# Designing a minibinder against 3-hydroxyacyl-ACP dehydratase

The target is 3-hydroxyacyl-ACP dehydratase from Bacteroidota.

Target sequence: MLLNDLYTIDKIIPRDTGNTILVEIRLNPDHDIFKGHFPGDPVLPGVCIIQILKEIVSRQMRMDLLIDKIISARFLSIIDPGADTVINFDLELESGTKDTHILCNASIYSGTKVFCRYKGTFKLLQK

Starting minibinder: SSLKEAIREYLEAYFPRLLRELDLPGVDVEDITFDLEGYSDSDFERLAKAIKPDFPEERREFIERALEEFREAQ

However plausible they look, all structures and binding effects here are computed predictions, not measurements.

## L24→I

Q: What does L24→I do in the loop after the binder's first helix?

A: It is predicted to improve binding and is carried forward. L24 lies against target I67, whereas I24 meets target Q51, and binder V29 loses contact with target I70. Isoleucine is similarly hydrophobic but branches nearer the backbone, a shape that may fit better here.

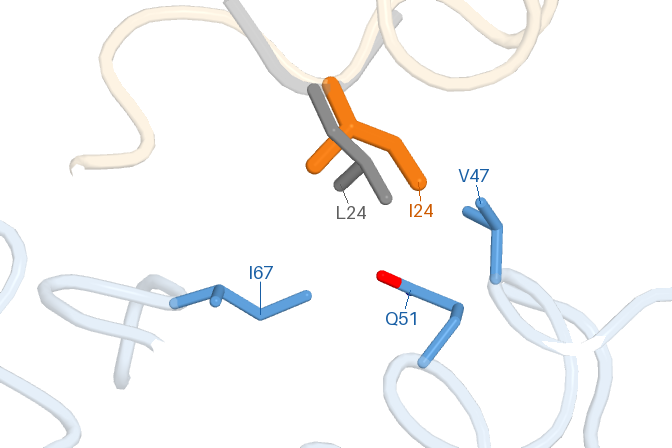
L24→I with target V47, Q51 and I67, showing the old side chain in gray, the new one in orange and target residues in blue. Only one of the repeated predictions is pictured each time, with dashes for its possible hydrogen bonds; the text counts only contacts that most of the models share.

## V27→L, E30→W and I32→T

Q: How do the loop mutations V27→L and E30→W fare with I32→T in the binder's strand?

A: The candidate ranks far worse than the best design so far. All three positions lose steady contact: V27 with target I67 and I70, I32 with target F75, and E30 with target K69, I70 and I71, including a salt bridge and backbone hydrogen bonding. The blame cannot be assigned to one mutation.

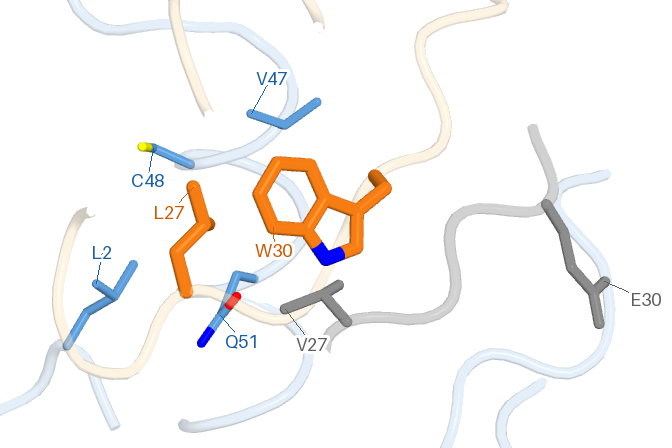
E30→W and V27→L with target L2, V47, C48 and Q51, the old binder overlaid on the new pose.

## I24→M and D43→E

Q: What happens with I24→M in the binder's loop and D43→E in its second helix?

A: The pair underperforms badly in silico and is dropped. M24 keeps target Q51 and reaches I67. E43 retains the contact with target I78 and the salt bridge to K113, adding a hydrogen bond to S77. These gains do not explain the decline.

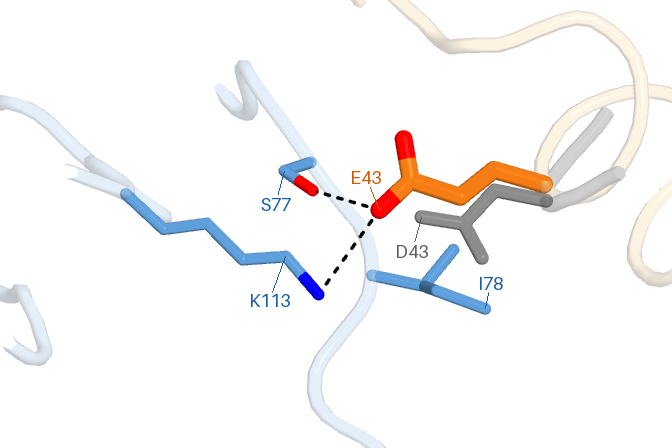
D43→E with target S77, I78 and K113.

## D23→G, T33→E and Y39→F

Q: What comes of combining D23→G, T33→E and Y39→F?

A: This candidate ranks far worse, with no reliable placement on the target. Beforehand, the binder's loop residue D23 has no steady contact, strand residue T33 pairs with the backbone of target A73 and F75, and loop residue Y39 covers target L76, S77 and I78. Glycine may loosen the loop, but the cause is unresolved.

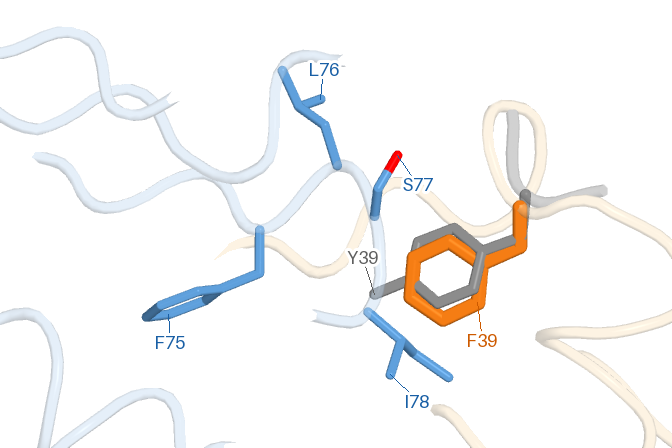
Y39→F with target F75, L76, S77 and I78.

## I7→V, G38→A and D43→E

Q: How does D43→E fare alongside I7→V and G38→A?

A: The combination outperforms the best design so far in silico and replaces it. Binder position 7, in the first helix, makes no steady contact either way. In the loop, A38's methyl group rests on target L76, which glycine only grazes. The longer E43 again bonds to target S77 while keeping I78 and K113. Either gain could help, and E43's presence here casts suspicion on methionine in the earlier I24→M pairing.

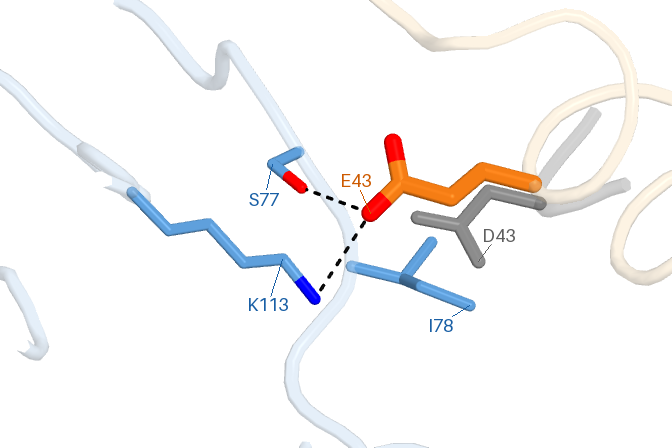
D43→E beside target S77, I78 and K113.

## I32→W

Q: What is the effect of I32→W in the binder's strand?

A: It is predicted to impair binding severely. I32 sits against target F75, while tryptophan touches A73 instead. Binder V29 regains target I70, but the bulky indole probably fits poorly where a compact side chain meets the phenyl ring.

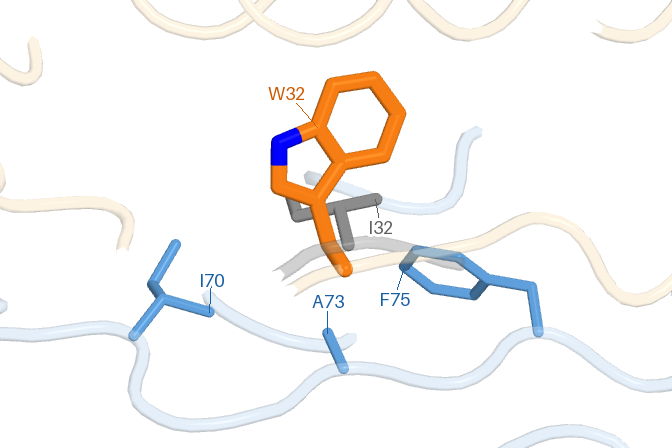
I32→W with target I70, A73 and F75.

## I51→Q

Q: What about I51→Q in the binder's second helix?

A: The candidate ranks far worse. Isoleucine presses against target F38, which glutamine hardly reaches. Some contacts appear elsewhere, but binder F15, L18 and A50 lose target I70, P45 and D41, respectively. A polar amide seems a poor substitute for hydrocarbon beside this aromatic ring.

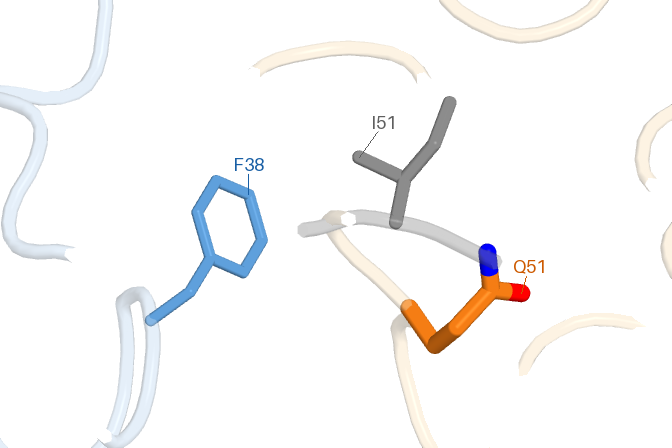
Binder I51→Q with target F38.

## Y39→L

Q: How does Y39→L affect the loop after the binder's strand?

A: It underperforms by a wide margin in silico. Tyrosine spans target L76, S77 and I78, while leucine keeps only S77. Hydrophobicity alone appears insufficient, and this stretch probably needs the breadth of a ring.

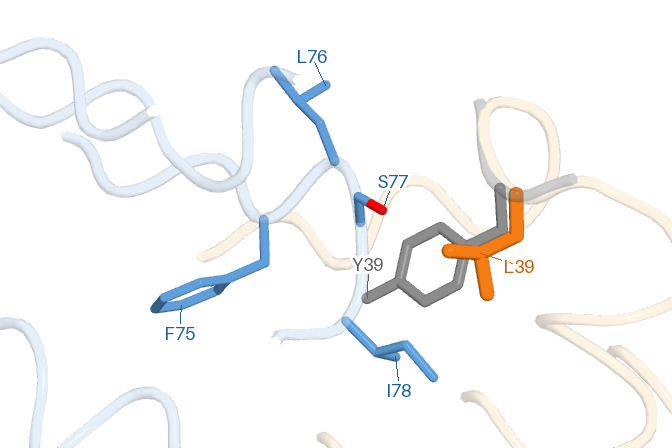
Y39→L with target F75, L76, S77 and I78.

## E30→Y and F34→R

Q: What follows from E30→Y in the binder's loop and F34→R in its strand?

A: Together they are predicted to impair binding. Y30 loses glutamate's salt bridge to target K69 and its backbone pairing with I70. R34 trades packing on target F75 for a hydrogen bond to the I71 backbone. Binder F15 also leaves target I50, I70 and F75. New contacts elsewhere apparently fail to offset these losses.

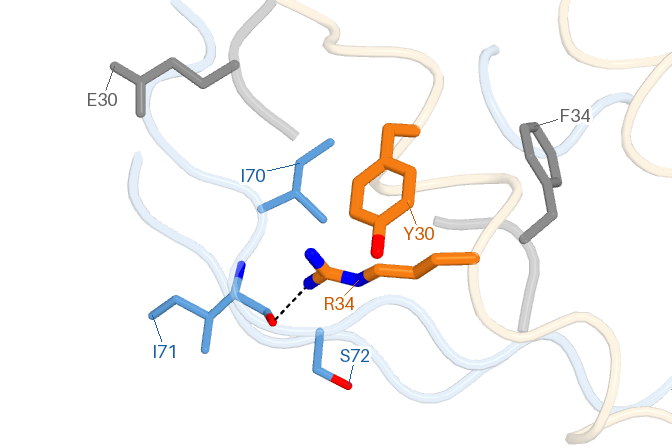
E30→Y and F34→R with target I70, I71 and S72, the old binder overlaid on the new pose.

## Y14→F and L19→A

Q: What do Y14→F and L19→A do in the binder's first helix?

A: This candidate ranks better and becomes the best design so far. F14 keeps target H37 but loses F38, and A19 only brushes target V47, where leucine packs. Binder Y10, L22 and I24 pick up target F38, I33 and V47, respectively, while binder F15 loses target I50 and I70, and V27 loses I67. Smaller side chains may let the helix settle differently, though neither mutation is tested alone.

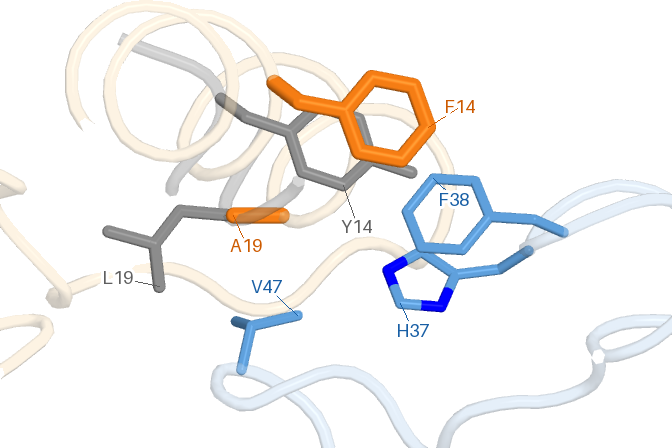
Y14→F and L19→A with target H37, F38 and V47.

## P25→R

Q: How does the binder respond to P25→R in its first loop?

A: It ranks about the same, so proline stays. Both residues only skim target I67, which may be why swapping a rigid ring for a flexible, charged chain matters little.

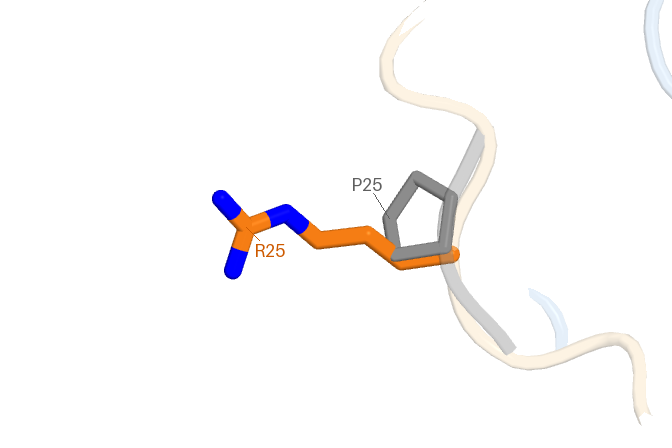
P25→R, with no target residue close enough to be drawn.

## D31→G, T33→E and Y39→F

Q: What happens when T33→E and Y39→F accompany the loop mutation D31→G?

A: Predicted binding is essentially unchanged, and the mutations are not kept. Binder position 31 exchanges packing on target I70 for backbone bonding to A73. E33 preserves the pairing with target A73 and F75, which uses main-chain atoms, and F39 still covers target L76, S77 and I78. Their tolerance here points to D23→G in the earlier trio, although the surrounding sequence differs.

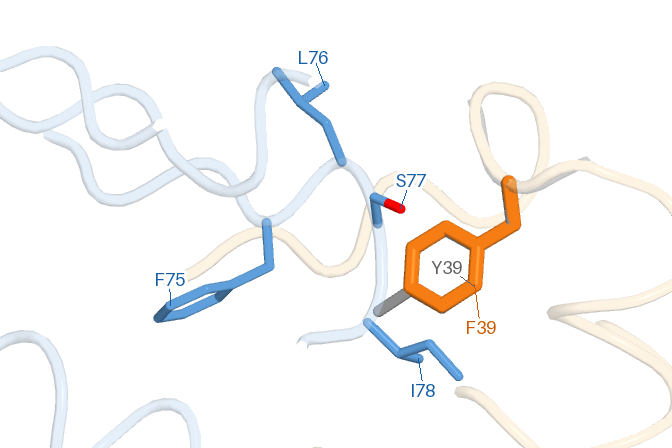
Y39→F beside target F75, L76, S77 and I78.

## L18→T, Y39→V and R46→N

Q: How do L18→T, Y39→V and R46→N perform together?

A: They are predicted to impair binding greatly, and the binder shifts position. T18, in the first helix, keeps target P45 and V47, but V39 retains only I78. In the second helix, R46 forms salt bridges with target D41 and D80 and a hydrogen bond to the P42 backbone. Short, neutral asparagine merely grazes D41. Losing the charge and the ring may both contribute.

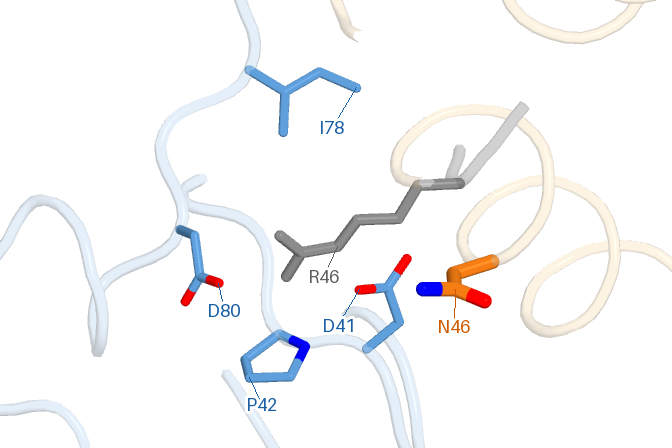
R46→N with target D41, P42, I78 and D80.

## F15→L, V27→A and L47→I

Q: What is the result of F15→L, V27→A and L47→I?

A: The candidate ranks far worse and has no dependable bound arrangement. Beforehand, the binder's first-helix F15 contacts target G46, V47 and F75, loop residue V27 contacts target I50 and I70, and second-helix L47 lightly touches target F38 and I78. Shrinking F15 and V27 plausibly leaves this hydrophobic surface underfilled.

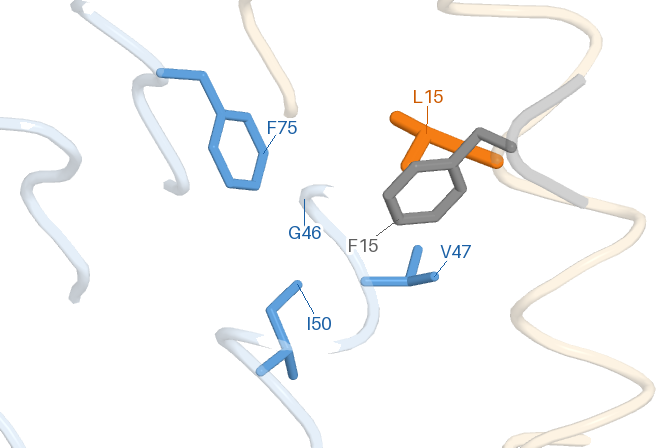
F15→L with target G46, V47, I50 and F75.

## D28→P and Y39→F

Q: How does Y39→F fare with another loop mutation, D28→P?

A: The pair underperforms in silico. F39 keeps tyrosine's contacts, and binder position 28 has no steady partner before or after. Neighboring V27 loses target I70, however, so proline may constrain the loop unfavorably.

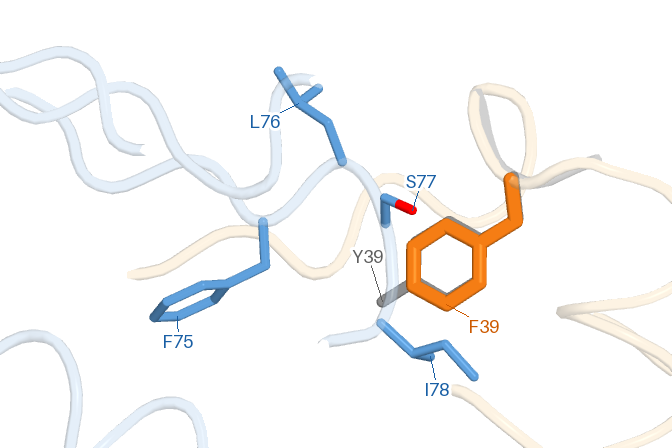
Y39→F shown with target F75, L76, S77 and I78.

## R17→E and I32→V

Q: What do R17→E in the binder's first helix and I32→V in its strand do?

A: The candidate ranks level with the best design so far and is not adopted. Position 17 makes no steady target contact with either charge. Valine, branched like isoleucine, keeps target A73 and F75, suggesting that a compact hydrophobic residue suffices.

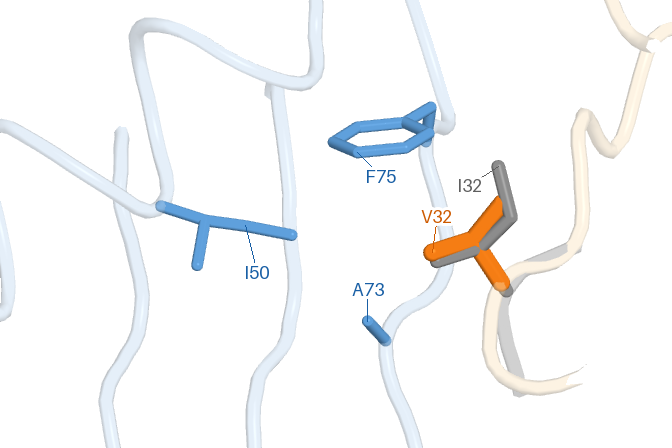
I32→V with target I50, A73 and F75.

## I32→V and Y39→F

Q: What happens when I32→V is paired with Y39→F?

A: The pair performs about equally in silico and is not kept. V32 holds target A73 and F75, and F39 holds target L76, S77 and I78. The tyrosine hydroxyl looks dispensable, which makes proline the likelier problem in the D28→P candidate.

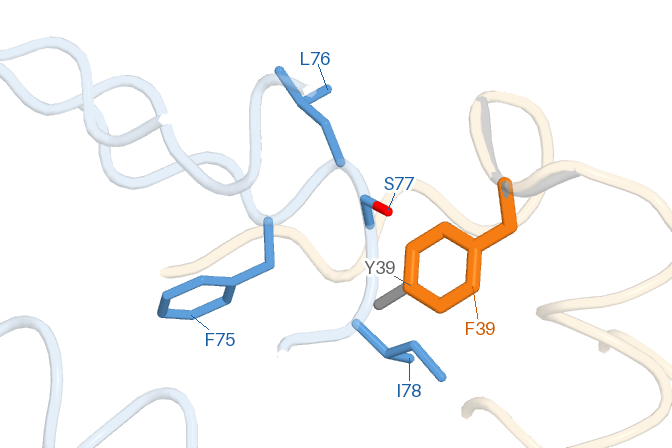
Y39→F next to target F75, L76, S77 and I78.

## The final design

The best design overall carries I7→V, Y14→F, L19→A, L24→I, G38→A and D43→E. It ranks far better than the start, with a confidently predicted interface.

Final sequence: SSLKEAVREYLEAFFPRLARELDIPGVDVEDITFDLEAYSDSEFERLAKAIKPDFPEERREFIERALEEFREAQ

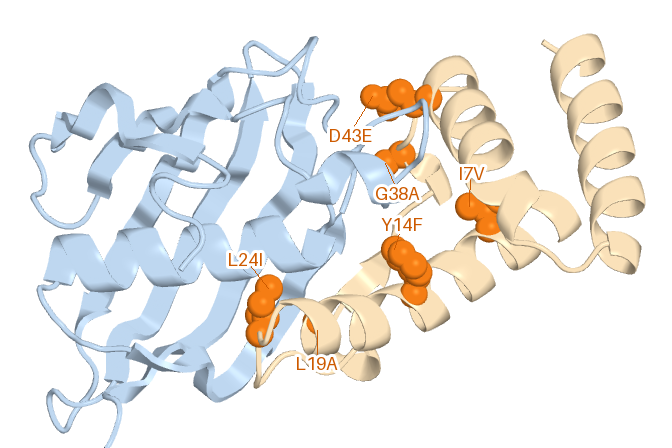
The final complex, with the target in pale blue, the binder in pale orange and side chains that differ from the start as orange spheres.

## What this target wants from a binder

The predictions favor a binder strand whose backbone, at positions 33 and 35, pairs with target A73 and F75. Hydrophobic side chains surround target F75: F15, F34 and a compact isoleucine or valine at binder position 32. Binder L18, I24 and V27 cover the neighboring patch of target V47, I50 and I70.

They also favor an aromatic ring at binder position 39, across target L76 to I78, and a nonpolar residue such as isoleucine at position 51, against target F38. Complementary charges complete the modelled interface: binder D35 meets target R74, E43 meets K113, and R46 meets D41 and D80.

The clearest substitutions to avoid in the binder are tryptophan at 32, leucine at 39 and glutamine at 51, each predicted to impair binding greatly on its own. Evidence from combined mutations also argues, less firmly, against glycine at 23, methionine at 24, proline at 28, shrinking F15 or V27, and removing the charge of R46.